# Mutations in a minibinder against a NIPSNAP domain-containing protein

The target is a bacterial NIPSNAP domain-containing protein.

Target sequence: MDWGLHERKEGAMIVELRTYRLKAGCCEAFLEAFRAKSMPAHAEIGMKIAGPWVSLEEPDTFFFMRGFPDMESREPMKAKFYEGELWKRELEAQLMPMIVSYEVVLVEMREDGVKWT

Starting binder sequence: SSIIDEILEYVKAGKLNDPSKREEVKEMIRKLSAEELEEAIEKAARINLKIVNKLQVYLLFMAIAEVAEEKGLEEVKKKAKKYAYLVL

Computed backbone of the complex, before any changes:
């Protein structure tokens, strides 16, 4: 019934669909730090994460989604993480040397469209 | 500036993954005036990220921010970091 869909824009969020291609042999070390350190720090700031998912076809390749309540919050929330002591003192030096490339696709989706972790 | 053009060629060629090439780029950046640093940021912000590797552009902005810090150019540093985090 379409009548209840007047509320569809409520519960919308902005999501980055992210693909990371890592140097050979780096995937497990990257994801260990990602799960143990990066994901909890994102959650503390209010960014939502789905994944990570390892590629079935390409070695050392994984995917995740990073979600924001709206477009206006995206810049300040990212800045809060990257200006944080965890990124500056630890994760940048640990993670960036492992990355060959990454892609980001920005989409709008329903909050209930994904099982966030 | 021809120095800025050379820096951008390193970025487009993907050279900044190599720490020694990053240091070469920082030396080129150190030769820039505050006005030229602003120009470099503006030009880097216009790089087509569908063609040039985003990591390279991130590393460039961080290199600019590091040199701006060395020179006490706080507003240049803040602007470079803002663009770096948007690319990341």

All structures and binding effects described here are predictions, and none has been measured.

## Design 1: L88Q

The binder's C-terminal residue, L88, rests against target Y82, W87, M96 and Y102, and its backbone hydrogen bonds to target R18. With glutamine in its place, predicted binding is essentially unchanged.

Q88 hydrogen bonds to target Y102 and adds a backbone bond to R66, but leaves W87 and M96. The polar gains may simply offset the lost hydrophobic contact. The starting sequence remains the working design.

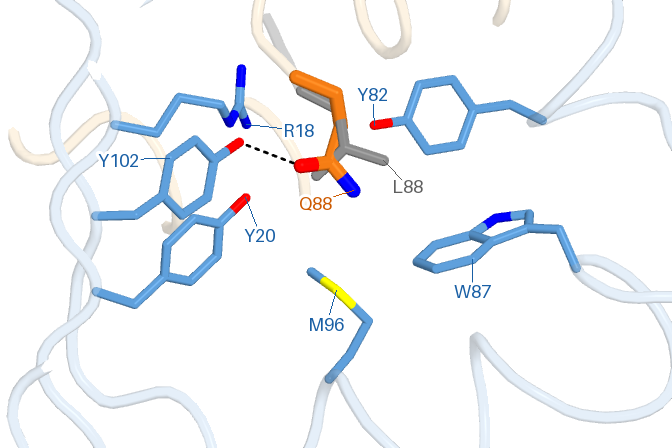
L88Q with target R18, Y20, Y82, W87, M96 and Y102, showing the old side chain in gray, the new one in orange and target residues in blue. Throughout, dashed lines are the polar contacts of just the one model drawn; the text goes by what most predictions agree on, which may be fewer bonds.

## Design 2: K54P

K54, in binder helix 4, lies against Y102 on a target strand. Predicted affinity increases when it becomes proline.

P54 keeps that contact, while binder N53 now meets target S101 and binder L55 meets target V100 and Y102. Proline may stiffen the backbone and settle these neighbors against the strand, outweighing some contacts lost by binder Y85 and L88. K54P joins the working design.

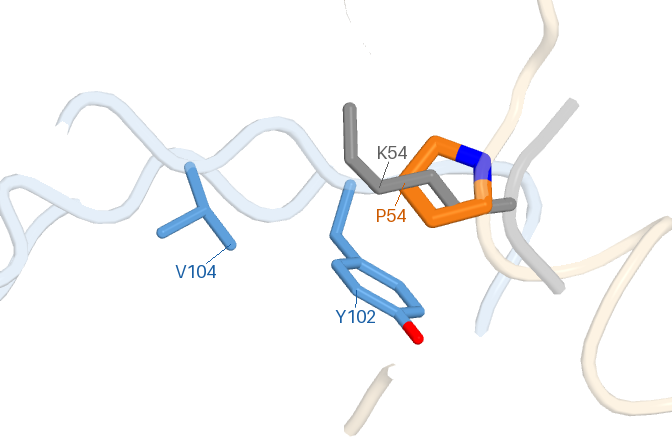
K54P beside target Y102 and V104.

## Design 3: L55E

Glutamate replaces L55, a helix 4 residue touching target I99, V100 and Y102. Predicted binding stays about the same.

E55 contacts target M96 instead, and binder K82, Y85 and L88 pick up contacts that may compensate for those lost. The working design keeps L55.

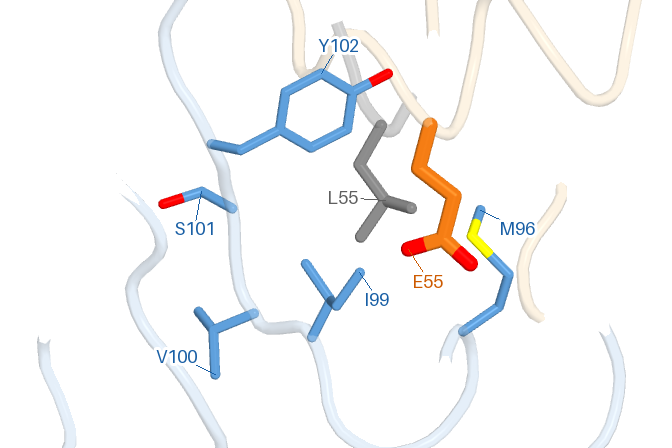
L55E near target M96, I99, V100, S101 and Y102.

## Design 4: L88Q with P54 present

In the working design, L88 touches target Y82, W87 and M96, and its backbone bonds to R66 and K78. On this background, L88Q improves predicted binding.

Q88 lies against target Y82 and M96, hydrogen bonds to Y102, and bonds through its backbone to R18, R66 and Y82. Binder N53 also shifts its hydrogen bond from the backbone of target V100 to that of Y102. Unlike in design 1, glutamine adds polar contacts without giving up M96, which may explain why its effect depends on P54. L88Q is carried forward.

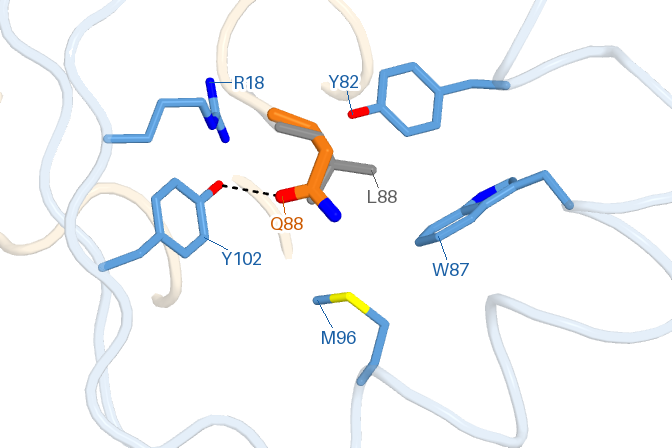
L88Q among target R18, Y82, W87, M96 and Y102.

## Design 5: Q88N

Asparagine shortens the amide side chain that reaches target Y82, M96 and Y102. There is no clear change in predicted affinity.

N88 loses target M96 and the backbone bond to R18, but its side chain hydrogen bonds to Y82 and Y102. The site appears to accept either amide, and Q88 stays.

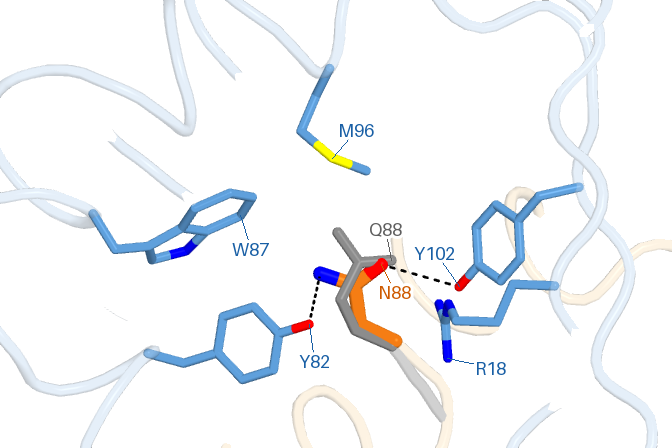
Q88N among target R18, Y82, W87, M96 and Y102.

## Design 6: K82G

Binder K82, in helix 5, leans on target E75 and forms a salt bridge with it. Replacing it with glycine reduces predicted binding.

G82 has no consistent contact with the target, and binder Y85 loses its hydrogen bond to target E83. Both the missing charge pair and glycine's tendency to loosen helices could contribute. K82 is retained.

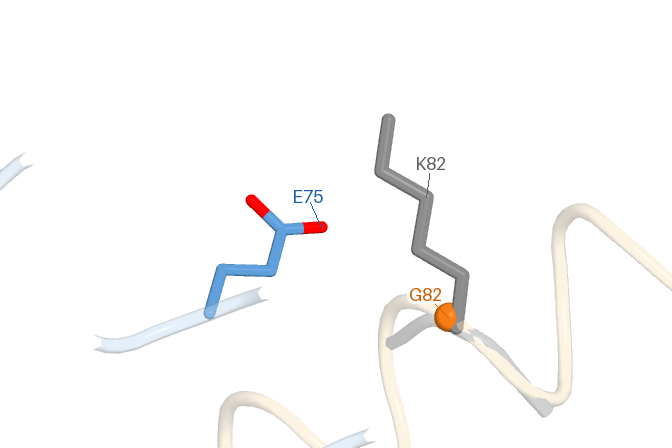
K82G opposite target E75.

## Design 7: K81R, Y85D and L86Q

These mutations all fall in binder helix 5. K81 only grazes target E83, while Y85 lies across target A79, Y82 and E83 and hydrogen bonds to the last. L86 touches target E75 and bonds through its backbone to K78. With the mutations combined, predicted affinity increases.

R81 forms a salt bridge with target E92. D85 stays against target Y82, though near the like charge of E92, and Q86 keeps only the backbone bond. Binder K82 no longer rests on target E75, and Q88 loses its hydrogen bond to target Y102. The new salt bridge may outweigh these costs, but no mutation can be credited individually. All three enter the working design.

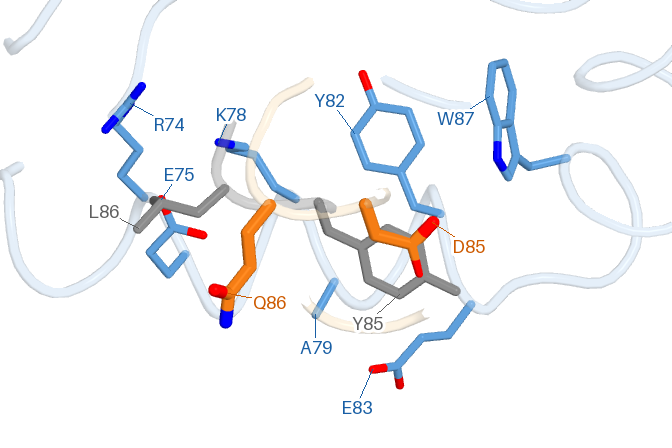
Y85D and L86Q with target R74, E75, K78, A79, Y82, E83 and W87.

## Design 8: M62F, Q86L and Q88E

M62, in binder helix 4, scarcely reaches target E92, and the Q86 backbone bonds to target K78. Q88 sits against target Y82 and M96, with backbone bonds to R18 and R66. Together, the mutations greatly reduce predicted binding.

The new contacts look favorable and do not explain the drop: F62 meets target E92, L86 meets target E75, and E88 forms a salt bridge with target R18. An extra negative charge beside the terminal carboxylate could be costly in a partly hydrophobic site, but E88 is not tested alone. None of the mutations is kept.

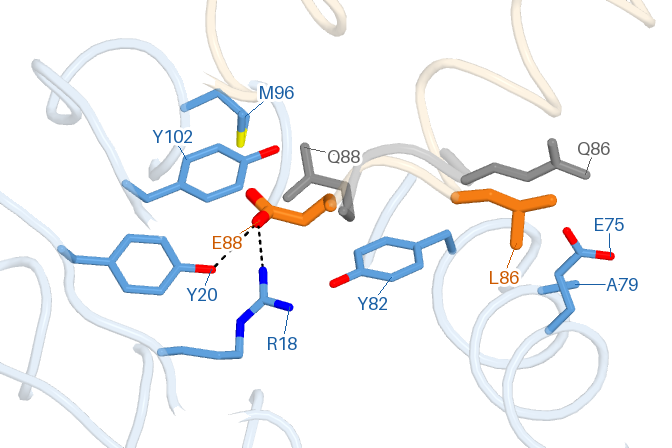
Q88E and Q86L with target R18, Y20, E75, A79, Y82, M96 and Y102.

## Design 9: L55R, V87A and Q88Y

Binder L55 covers target I99 through Y102, the V87 backbone bonds to target Y102, and Q88 occupies the site beside target Y82 and M96. Predicted affinity decreases sharply when all three are replaced.

The binder can no longer be placed reliably on the target, so no new contacts can be assigned. Tyrosine may crowd the terminal site, or arginine may fit poorly against the strand, but the cause is unresolved. The working design stays as it is.

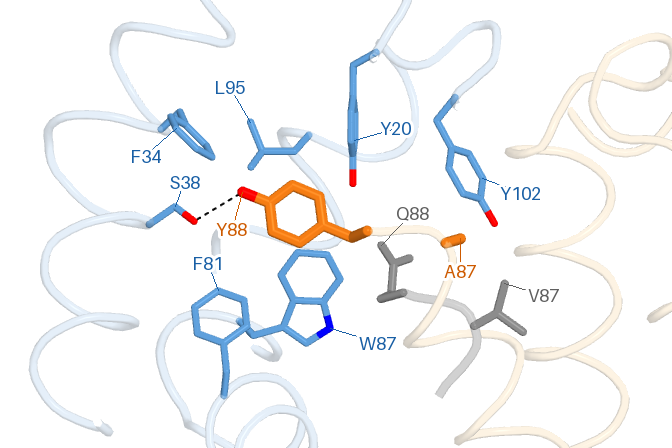
Q88Y and V87A with target Y20, F34, S38, F81, W87, L95 and Y102.

## Design 10: N17F

From a binder loop, N17 hydrogen bonds to the backbone of target V100. Phenylalanine here causes a large decrease in predicted affinity.

F17 touches V100 but cannot supply that bond. The target backbone probably needs a polar partner at this point, and a bulky ring is a poor substitute. N17 is retained.

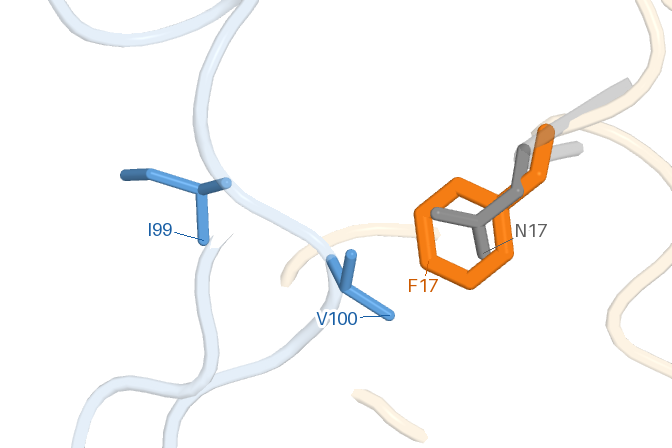
N17F beside target I99 and V100.

## Design 11: A13R, R81K and Q88A

A13, in binder helix 1, has no lasting target contact. R81 pairs with target E92, and the Q88 side chain meets target Y82 and M96. The combined mutations leave predicted binding roughly unchanged.

R13 finds no regular partner, while K81 moves to target E83 and the backbone of Y82. A88 still touches target Y82, with backbone bonds to R66 and K78. This suggests that much of the terminal anchoring comes from the backbone, although new hydrogen bonds from binder N17 and Y58 could mask a loss. These mutations are not carried forward.

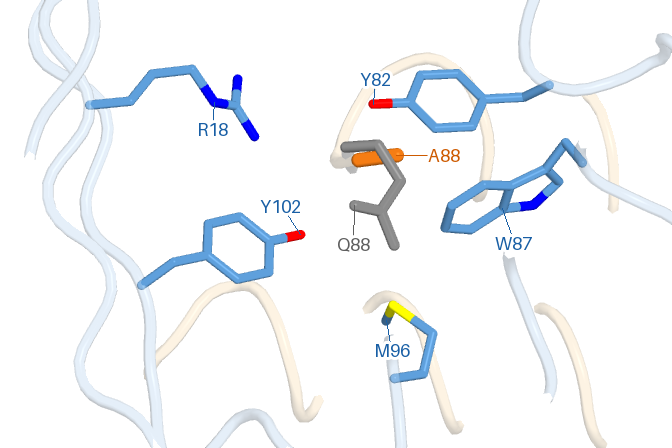
Q88A among target R18, Y82, W87, M96 and Y102.

## Design 12: Y58P, R81P and V87I

Y58, in binder helix 4, hydrogen bonds to target E92 and rests on M96. R81 also engages target E92, and the V87 backbone bonds to target Y102. Predicted binding is much reduced in this design.

The binder adopts a different pose, with P58 touching target E92 and M96 and neither P81 nor I87 holding a contact. Prolines within helices 4 and 5 plausibly distort them, though the individual effects cannot be separated. The mutations are dropped.

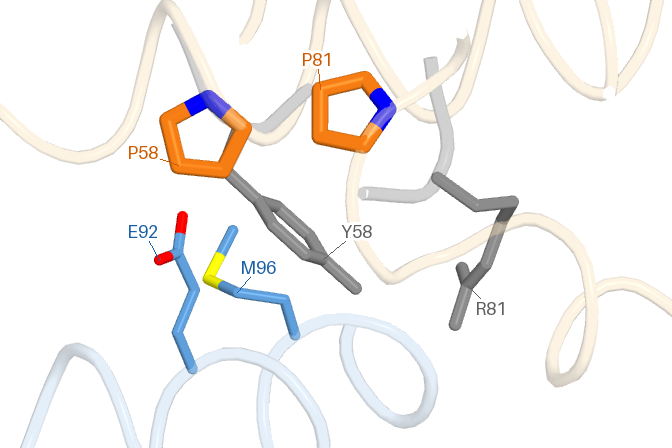
Y58P and R81P near target E92 and M96, with the old binder overlaid on the new pose.

## Design 13: Y58H

Histidine replaces the tyrosine that spans target E92 and M96. Predicted affinity decreases.

H58 keeps the M96 contact but loses the hydrogen bond to E92, and the binder Q88 backbone trades target R18 for K78. The shorter side chain probably cannot match the reach of tyrosine's hydroxyl. Y58 stays.

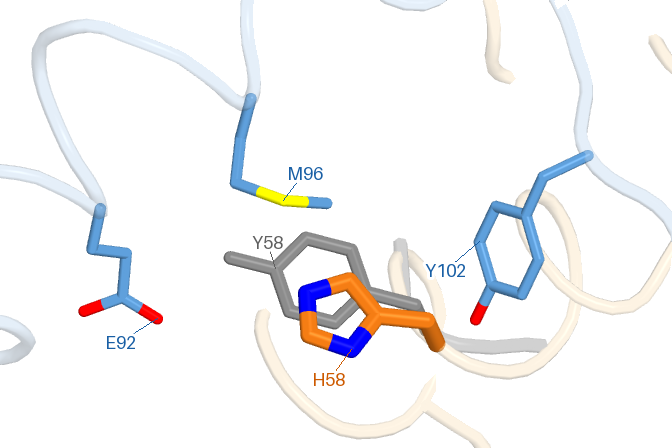
Y58H with target E92, M96 and Y102.

## Design 14: D85R

Binder D85 touches target Y82 and sits close to the negatively charged target E92. Reversing its charge with arginine reduces predicted binding.

R85 keeps Y82 and gains a salt bridge with target E83, so its own contacts do not explain the result. Binder Q86 loses its backbone bond to target K78, hinting that the larger side chain shifts the end of the helix. The working design keeps D85.

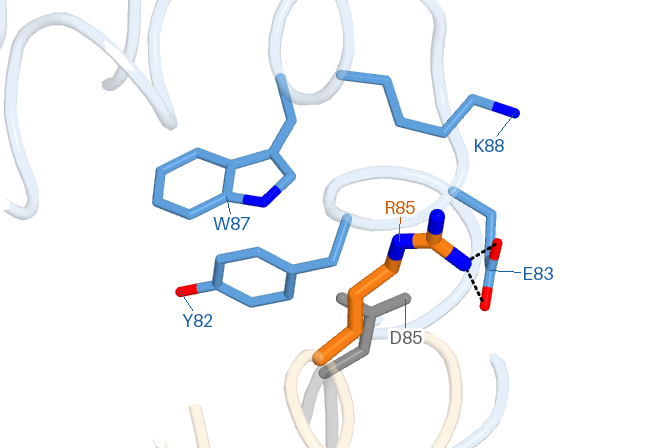
D85R with target Y82, E83, W87 and K88.

## Design 15: Q88R

Arginine replaces the terminal glutamine, which contacts target Y82 and M96 and bonds through its backbone to R18 and R66. The result is a steep decrease in predicted affinity.

R88 preserves those contacts and also reaches target Y20 and W87, but brings a positive charge close to target R18. Repulsion, perhaps with crowding, likely outweighs the additions. Q88 is retained.

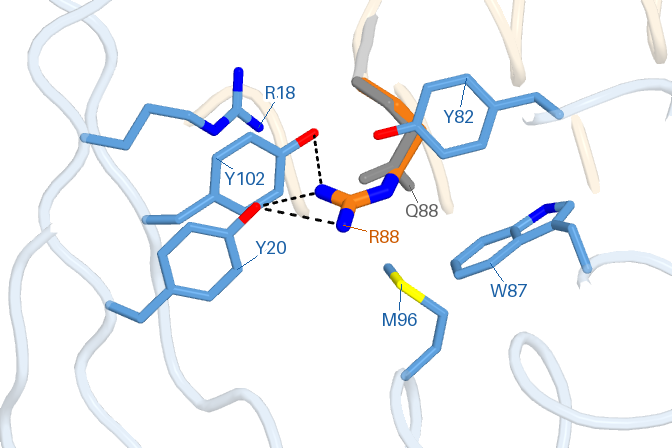
Q88R among target R18, Y20, Y82, W87, M96 and Y102.

## Design 16: M62R

Binder M62, at the fringe of the interface by target E92, becomes arginine. Predicted binding is effectively unchanged.

R62 forms a salt bridge with E92, which may add little because binder Y58 and R81 already engage that carboxylate. The working design keeps M62.

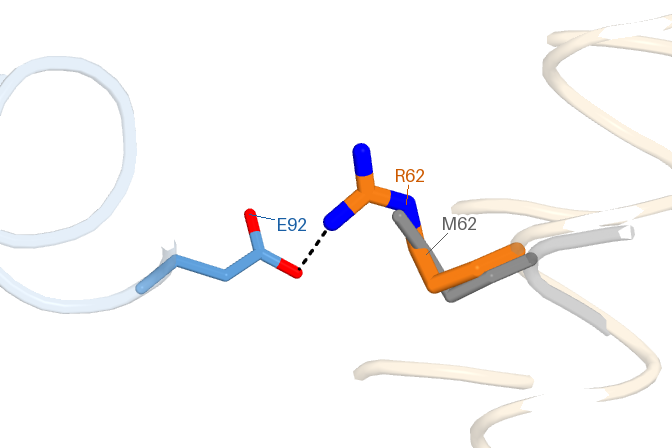
M62R opposite target E92.

## The design with K54P, K81R, Y85D, L86Q and L88Q

Design 7 is the best overall. Its predicted binding is greatly improved over the start, and its interface is modelled with confidence.

Final binder sequence: SSIIDEILEYVKAGKLNDPSKREEVKEMIRKLSAEELEEAIEKAARINLKIVNPLQVYLLFMAIAEVAEEKGLEEVKKKARKYADQVQ

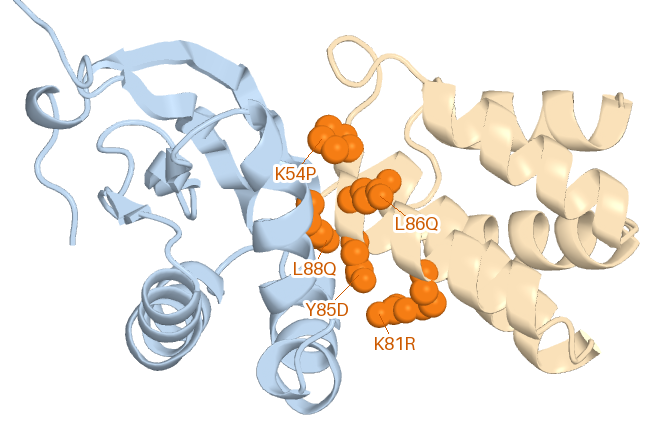
The whole final complex, with the target in pale blue, the binder in pale orange and side chains that differ from the start as orange spheres.

## What the predictions favor

Along target I99 to Y102, the predictions favor polar partners for the backbone alongside compact hydrophobic contacts. Binder N17 and N53 and the V87 backbone supply hydrogen bonds, while P54 and L55 provide the packing. The evidence is clearest for asparagine at 17 and proline at 54, whereas position 55 also tolerates glutamate.

Against the target helices, tyrosine at binder position 58 is favored, apparently because it reaches both target E92 and M96. Binder R81, D85 and Q86 are favored as a set, with R81 paired to target E92. Lysine is preferred to glycine at binder position 82, at least before that set is introduced.

At the binder's C-terminus, the predictions favor a backbone held by target R18 and R66 and an uncharged side chain of modest size against target Y82. Glutamine and asparagine perform similarly, and alanine is tolerated in one combination.

The predictions argue against arginine at binder position 88, phenylalanine at 17, histidine at 58 and arginine at 85. Glutamate or tyrosine at 88 and proline at 58 or 81 are suspect, though seen only in combinations. An added salt bridge is not enough by itself, since neither D85R nor M62R increases predicted affinity.